Designing a minibinder against an archaeal ArsR family regulator

The starting design is an 81-residue helical minibinder set against an ArsR family transcriptional regulator from Euryarchaeota. Every structure and effect described here is computed, and none is measured.

Target sequence: MKKETIDLFFSTKTLQIFLKMDEEDYVANIRHKVGCMYSYTTAKMRAFEKLGLVTSERKGRVVWYKLTDRGRVLREKLKDLVEG

Starting design: DEEEEEEQRFLQEIFAAGQTVILLAEKVEENGRPSPRLRRALLRNIDTLGELIRRAAGDPEAVAALQDRRNEVISLYRQVQ

Predicted starting complex, target first:
Amino acid sequence: MKKETIDLFFSTKTLQIFLKMDEEDYVANIRHKVGCMYSYTTAKMRAFEKLGLVTSERKGRVVWYKLTDRGRVLREKLKDLVEG
Amino acid sequence: DEEEEEEQRFLQEIFAAGQTVILLAEKVEENGRPSPRLRRALLRNIDTLGELIRRAAGDPEAVAALQDRRNEVISLYRQVQ
Repeated sequence: MKKETIDLFFSTKTLQIFLKMDEEDYVANIRHKVGCMYSYTTAKMRAFEKLGLVTSERKGRVVWYKLTDRGRVLREKLKDLVEG
Repeated sequence: DEEEEEEQRFLQEIFAAGQTVILLAEKVEENGRPSPRLRRALLRNIDTLGELIRRAAGDPEAVAALQDRRNEVISLYRQVQ
């Protein structure tokens, strides 16, 4: 695994995308919440899917992303650190 | 297959540890006097990164990146002592 790949997972924008997405959500809505580019958000959602943290489904003209059980557990752990 | 699933879990753990570093750094910045809970979370993250480094031993670039992050958390821990 390349250092560049590992470093991508340590960005503040990655954290914001992951924490601010709804349980089921789509890129246009997520990028609006976070204030980042559509293409950047798409790349992060694809990375989350590769990691098994979300799944994707096309519903009409829009790709929807849903947290997996593992994604949900991880997000709750991270939120506990913020709230604590 | 099993090898791909194990790699995915490993990457999930690296992701989790990395996002934890970001959150802990923000908490240290916010607080002039951090709580015992924050100090314990920093220590747990240092330990977790050490374990991930051990598991990544066959990948020197992964080890280097994880060591950099672990050193960052150690520095944060020293700041809140």

The binder's first helix lies across a largely hydrophobic face of the target, with its Phe15, Gln19, Ile22 and Leu23 among the target's phenylalanines and leucines. Its second helix reaches the target's C-terminus, while a loop and the third helix meet the N-terminal region. Each trial edits one binder residue in the running best, which at first is the starting design.

Problem 1. Gln8, in the first helix, hydrogen-bonds to the backbone of target Lys50 and rests against target Leu51. Is predicted binding diminished in the Gln8Tyr variant?

Solution. Yes, it is predicted to be diminished. The variant cannot be placed reliably on the target, so its contacts are unknown. A rigid ring may fit poorly where a flexible chain lay.

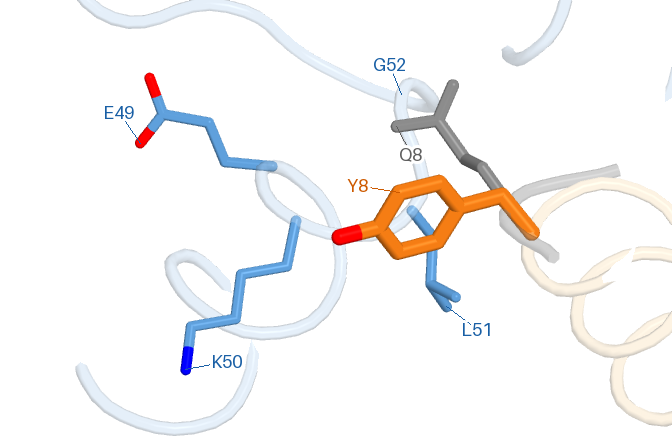
Gln8Tyr near target Lys50 and Leu51, with the old side chain gray, the new one orange and target residues blue. In every panel, a dashed line is a polar contact in that particular model; only those that persist from model to model count as bonds in the text.

Problem 2. Leu23, farther along that helix, sits among target Leu15, Leu78, Leu81 and Val82. Is the Leu23Tyr variant predicted to bind more strongly?

Solution. No, it is predicted to bind more weakly, and its position on the target is uncertain. Tyrosine is probably too large for this aliphatic pocket.

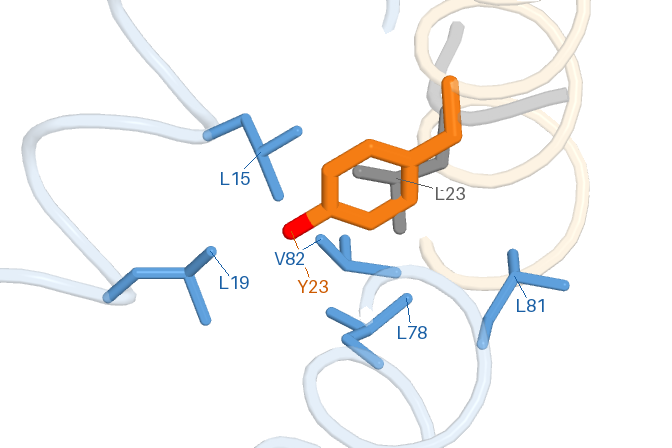
Leu23Tyr with target Leu15, Leu78, Leu81 and Val82.

Problem 3. Ala62, in the third helix, only grazes target Met1 and Ile6. Is the Ala62Leu variant expected to bind less well than the running best?

Solution. No, it is expected to bind far better, and it becomes the running best. Leucine rests against target Met1, plausibly filling space that alanine left empty. Binder Leu11 also reaches target Phe9, and binder Gln19 gains a hydrogen bond to the backbone of target Leu8, though binder Ala65 leaves target Ile6.

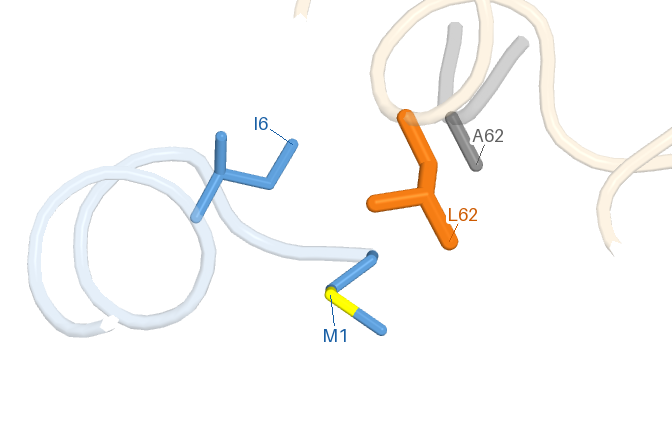
Ala62Leu with target Met1 and Ile6.

Problem 4. Leu23 still lies among the target's three leucines and Val82. Is modelled binding diminished in the Leu23Glu variant?

Solution. Yes, modelled binding is greatly diminished, and no dependable arrangement emerges. Burying a carboxylate among hydrocarbon side chains would cost it its water and offer no partner in return.

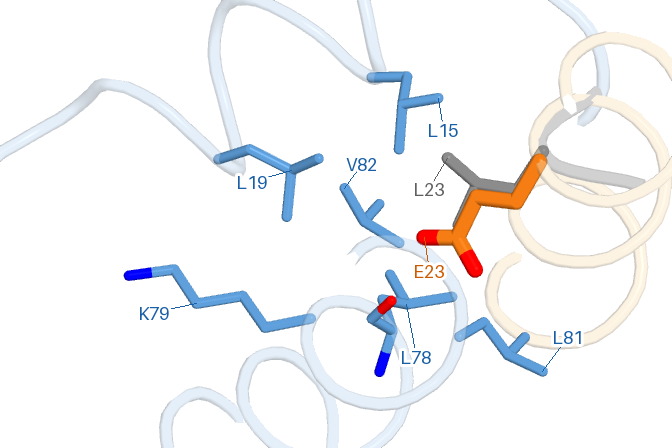
Leu23Glu, overlaid on the earlier design's pose, with target Leu15, Leu78, Leu81 and Val82.

Problem 5. Leu62 now touches target Met1. Is the Leu62Trp variant predicted to bind more strongly?

Solution. No, the prediction is weaker binding. Tryptophan reaches target Met1, Ile6, Phe9 and Phe10, but binder Asp59 and Gln19 lose their hydrogen bonds to the backbone of target Met1 and Leu8, respectively. The large ring may wedge its neighbors out of place, so touching more of the target need not help.

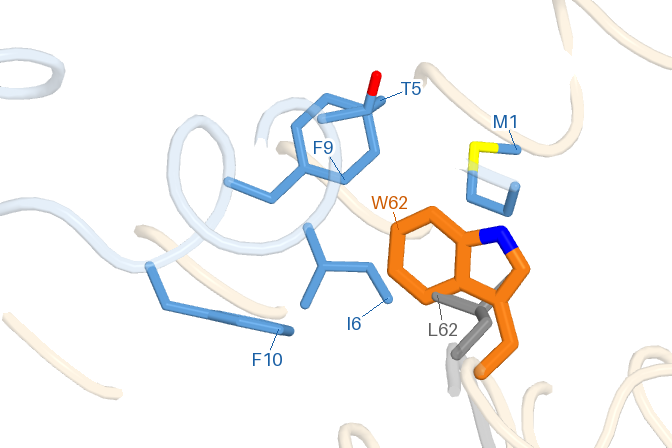
Leu62Trp with target Met1, Ile6, Phe9 and Phe10.

Problem 6. Lys27, late in the first helix, lies against target Val82 and hydrogen-bonds to its backbone. Is the Lys27Val variant expected to bind less well than the running best?

Solution. Yes, it is expected to bind far less well, and where it sits is unclear. Valine lacks both the reach and the amino group that probably let lysine cap the exposed carbonyls ending the target's last helix.

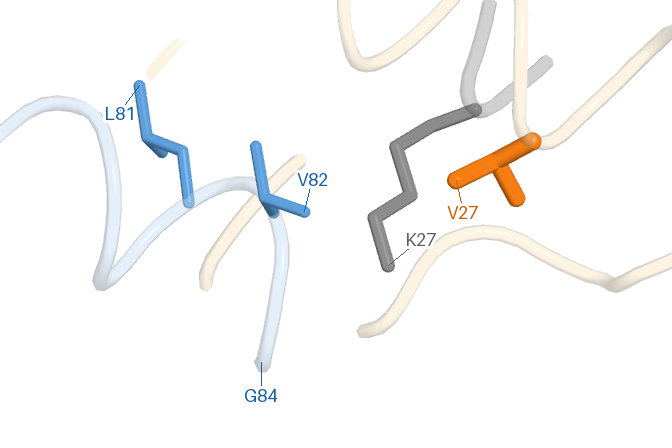
Lys27Val, overlaid on the earlier design's pose, with target Leu81, Val82 and Gly84.

Problem 7. Leu11, in the first helix, touches target Met1, Phe9 and Leu51. Is predicted binding diminished in the Leu11Lys variant?

Solution. No, predicted binding is about the same, and the running best stands. Lysine keeps the same partners, presumably using its hydrocarbon stem while its charge stays in water.

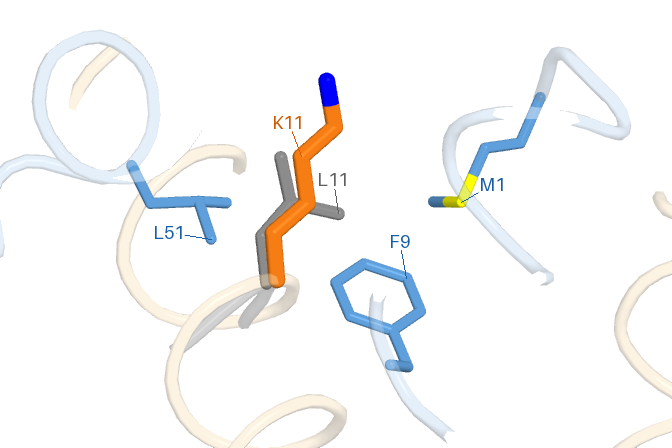
Leu11Lys with target Met1, Phe9 and Leu51.

Problem 8. Ile14, a turn farther on, leans against target Phe9. Is the Ile14Lys variant predicted to bind more strongly?

Solution. No, it is predicted to bind far more weakly, with no trustworthy placement. This position may be more enclosed than position 11, leaving the charge no route to water.

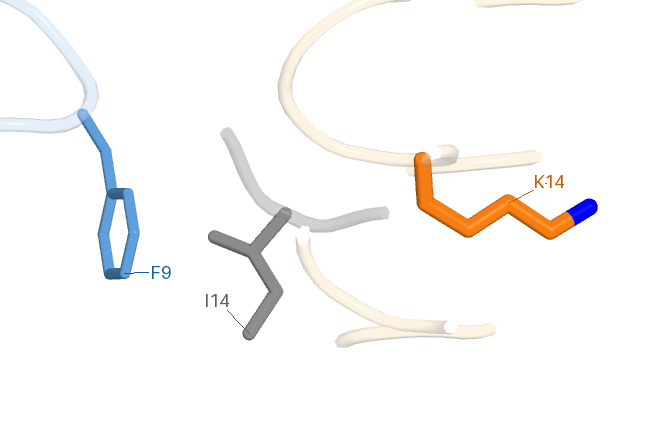
Ile14Lys, overlaid on the earlier design's pose, with target Phe9.

Problem 9. Gln8 retains its contacts with target Leu51 and the backbone of target Lys50. Is the Gln8Arg variant expected to bind less well than the running best?

Solution. No, it is expected to bind about as well, and the edit is not kept. Arginine still touches target Leu51 but loses the hydrogen bond. That bond therefore seems dispensable, which points to shape as tyrosine's difficulty here.

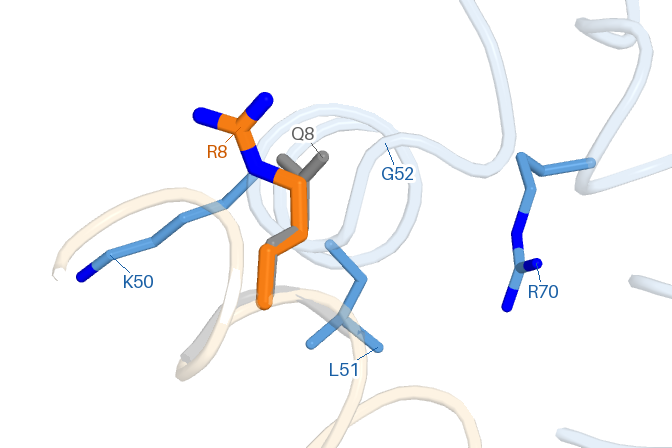
Gln8Arg with target Lys50, Leu51, Gly52 and Arg70.

Problem 10. Phe15, midway along the first helix, is surrounded by target Phe9, Thr14, Phe18, Phe48, Leu51, Leu53 and Leu74. Is modelled binding diminished in the Phe15Tyr variant?

Solution. Yes, it is diminished in the model. The ring keeps its neighbors, but the added hydroxyl probably suits this oily pocket poorly. Binder Leu11 also loses target Phe9, and binder Gln19 loses its hydrogen bond to the backbone of target Leu15.

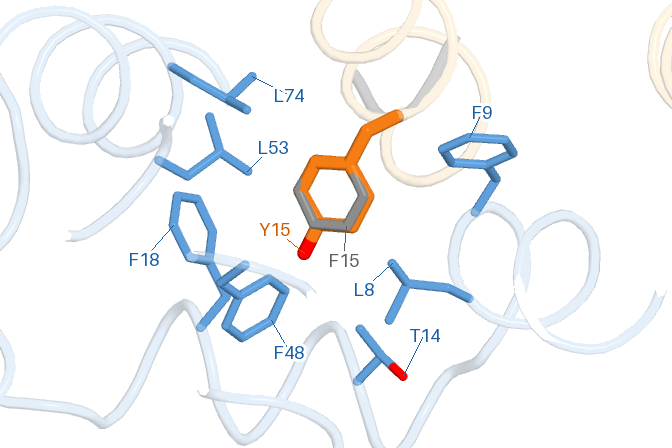
Phe15Tyr with target Phe9, Phe18, Phe48, Leu53 and Leu74.

Problem 11. Gln19, in the same helix, hydrogen-bonds to the backbone of target Leu8, Phe9 and Leu15, and touches target Leu15 and Leu78. Is the Gln19Met variant predicted to bind more strongly?

Solution. Yes, it is predicted to bind more strongly, and it joins Ala62Leu in the running best. Methionine gives up the hydrogen bonds and nestles among target Phe9, Phe10, Leu15 and Leu78. In such nonpolar surroundings, hydrophobic packing seems worth more than a buried amide's bonds.

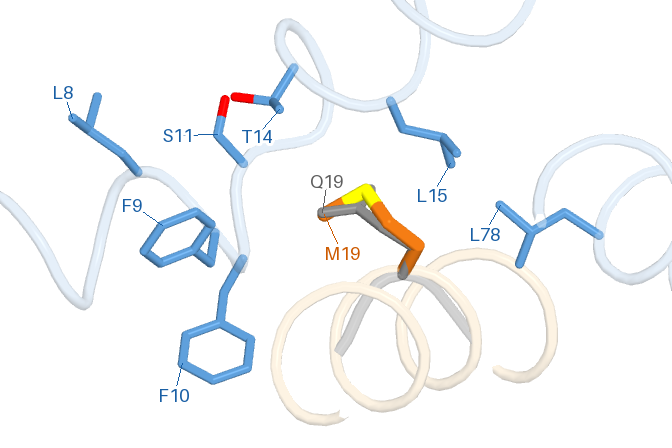
Gln19Met with target Phe9, Phe10, Leu15 and Leu78.

Problem 12. Phe15 still fills the pocket lined by target Phe9, Phe18 and Phe48. Is the Phe15Val variant expected to bind less well than the running best?

Solution. Yes, it is expected to bind less well. Valine reaches only target Phe9. Binder Met19 picks up target Phe18 and Phe48, but apparently cannot replace the missing ring.

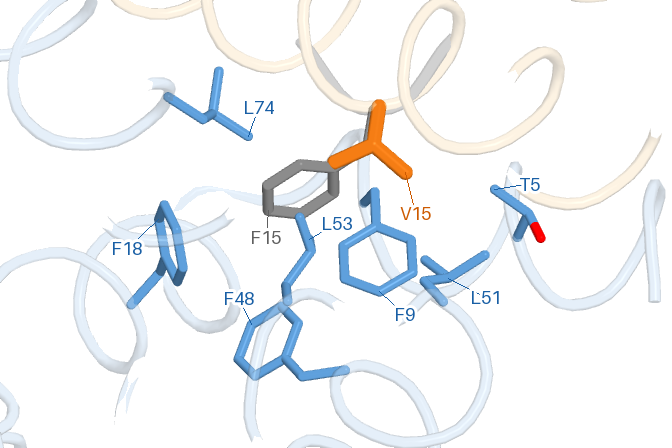
Phe15Val with target Phe9, Phe18, Phe48 and Leu51.

Problem 13. Arg37, in the second helix, touches target Gly84. Is predicted binding diminished in the Arg37Thr variant?

Solution. No, predicted binding is essentially undiminished, and the running best stands. Threonine makes no lasting contact, suggesting that arginine contributes little at this edge.

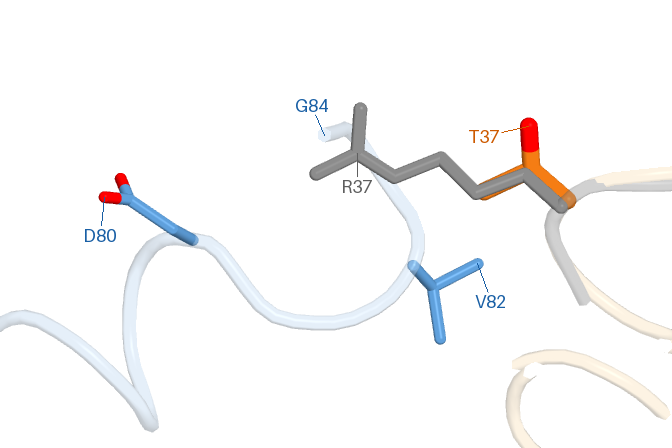
Arg37Thr with target Asp80, Val82 and Gly84.

Problem 14. Gly18, in the first helix, just brushes target Phe9 and Phe10. Is the Gly18Asn variant predicted to bind more strongly?

Solution. No, it is predicted to bind far more weakly. Asparagine presses against target Phe10, and binder Phe15 loses target Thr14. Glycine probably allows a close approach that a polar side chain obstructs.

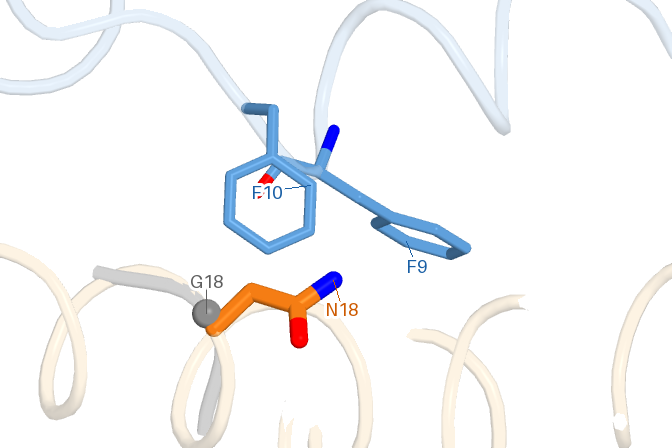
Gly18Asn with target Phe9 and Phe10.

Problem 15. Thr20, also in the first helix, touches target Leu81. Is the Thr20Leu variant expected to bind less well than the running best?

Solution. Yes, weaker binding is expected. Leucine touches the same residue, so the contacts do not explain the loss.

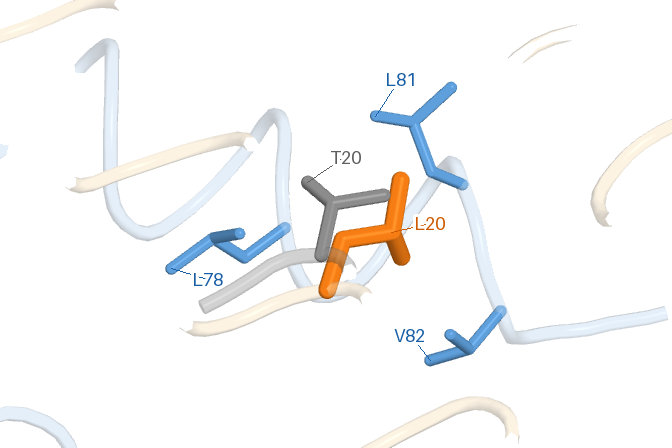
Thr20Leu with target Leu78, Leu81 and Val82.

Problem 16. Glu61, in the third helix, skims target Met1, Lys3 and Ile6. Is modelled binding diminished in the Glu61Ile variant?

Solution. No, modelled binding is about the same, and the edit is set aside. Isoleucine and binder Ala65 both settle against target Ile6, but the spot may be too exposed for this to matter.

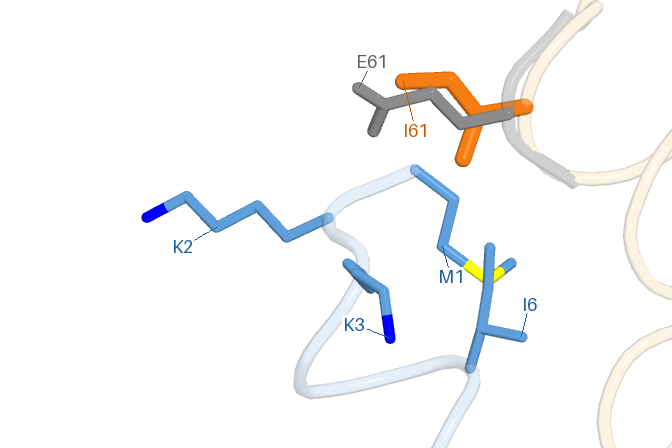
Glu61Ile with target Met1, Lys3 and Ile6.

Problem 17. Leu23 remains among target Leu15, Leu78, Leu81 and Val82. Is the Leu23Ile variant predicted to bind more strongly?

Solution. Yes, stronger binding is predicted, and this becomes the running best. Isoleucine keeps the same partners, and binder Lys27 gains a hydrogen bond to the backbone of target Leu81. Unlike tyrosine or glutamate, it preserves leucine's size and nonpolar character, and its different branching may seat the helix better.

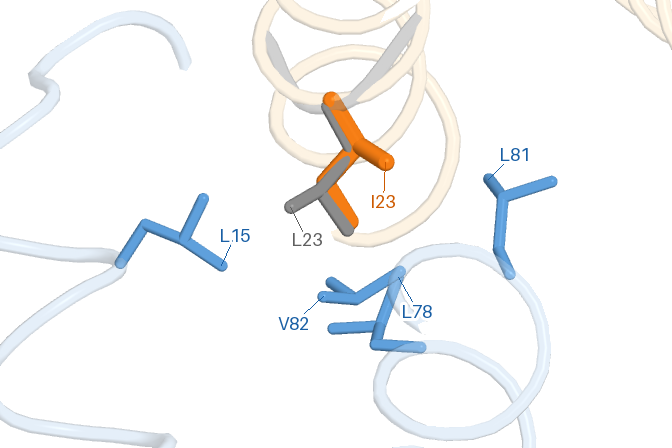
Leu23Ile with target Leu15, Leu78, Leu81 and Val82.

Problem 18. Ala41, in the second helix, makes only glancing contact with target Leu81. Is the Ala41Leu variant expected to bind less well than the running best?

Solution. No, it is expected to bind about as well, and it is not adopted. Leucine meets target Leu81 more fully, but this peripheral contact seems to add little.

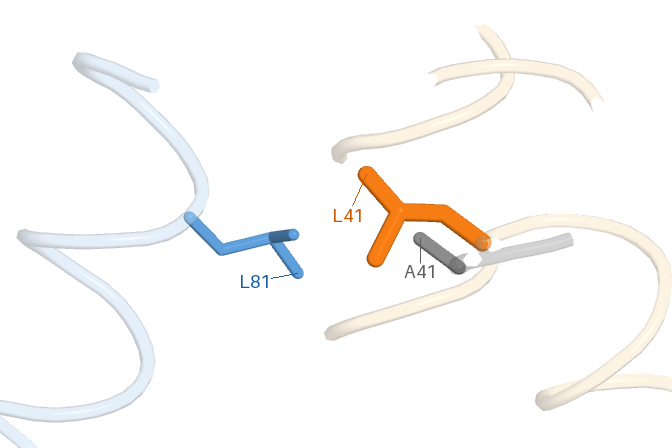
Ala41Leu with target Leu81.

Problem 19. Glu13, in the first helix, has no stable contact with the target. Is predicted binding diminished in the Glu13Asp variant?

Solution. No, predicted binding is about the same, and the running best stands. Binder Met19 loses target Phe10, but aspartate itself keeps the charge and stays clear of the target, which likely explains the indifference.

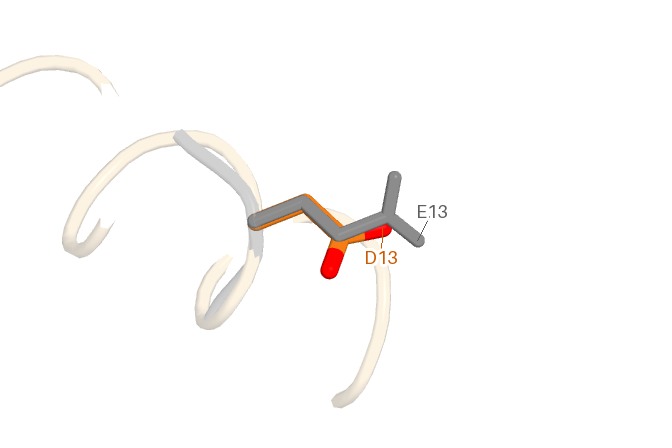
Glu13Asp, with no target residue close enough to be drawn.

The best design overall is Gln19Met/Leu23Ile/Ala62Leu. It has a confidently modelled interface and is predicted to bind far better than the starting design.

Final design: DEEEEEEQRFLQEIFAAGMTVIILAEKVEENGRPSPRLRRALLRNIDTLGELIRRAAGDPELVAALQDRRNEVISLYRQVQ

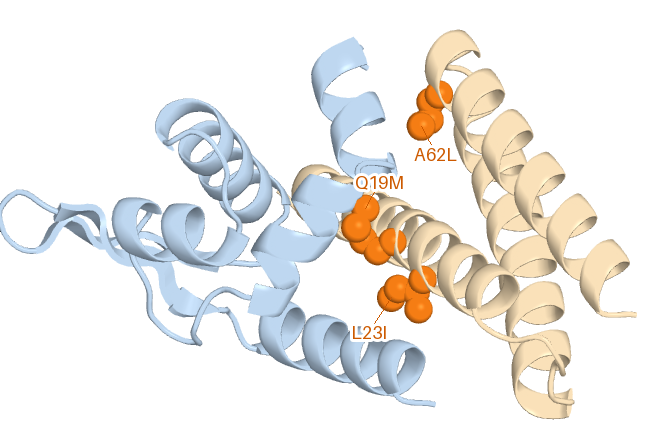
The final complex, with the target pale blue, the binder pale orange and the side chains that differ from the start as orange spheres.

The predictions favor a binder whose first helix presents a closely fitted hydrophobic stripe: phenylalanine at 15 for the target's aromatic pocket, methionine at 19 between target Phe9 and Leu78, and isoleucine at 23 among the target's leucines and Val82. They also favor isoleucine at 14 and glycine at 18 beside target Phe9, lysine at 27 to hydrogen-bond with the target's C-terminal backbone, and a medium-sized leucine at 62 against target Met1 and Ile6.

They disfavor charge at binder positions 14 and 23, a hydroxyl or a much smaller side chain at 15, asparagine at 18, leucine at 20, valine at 27, and bulky rings at 8, 23 and 62. Positions 11, 13, 37, 41 and 61 tolerate the edits tried without a predicted gain, so added hydrophobic bulk appears to pay only where the target has a matching space to fill.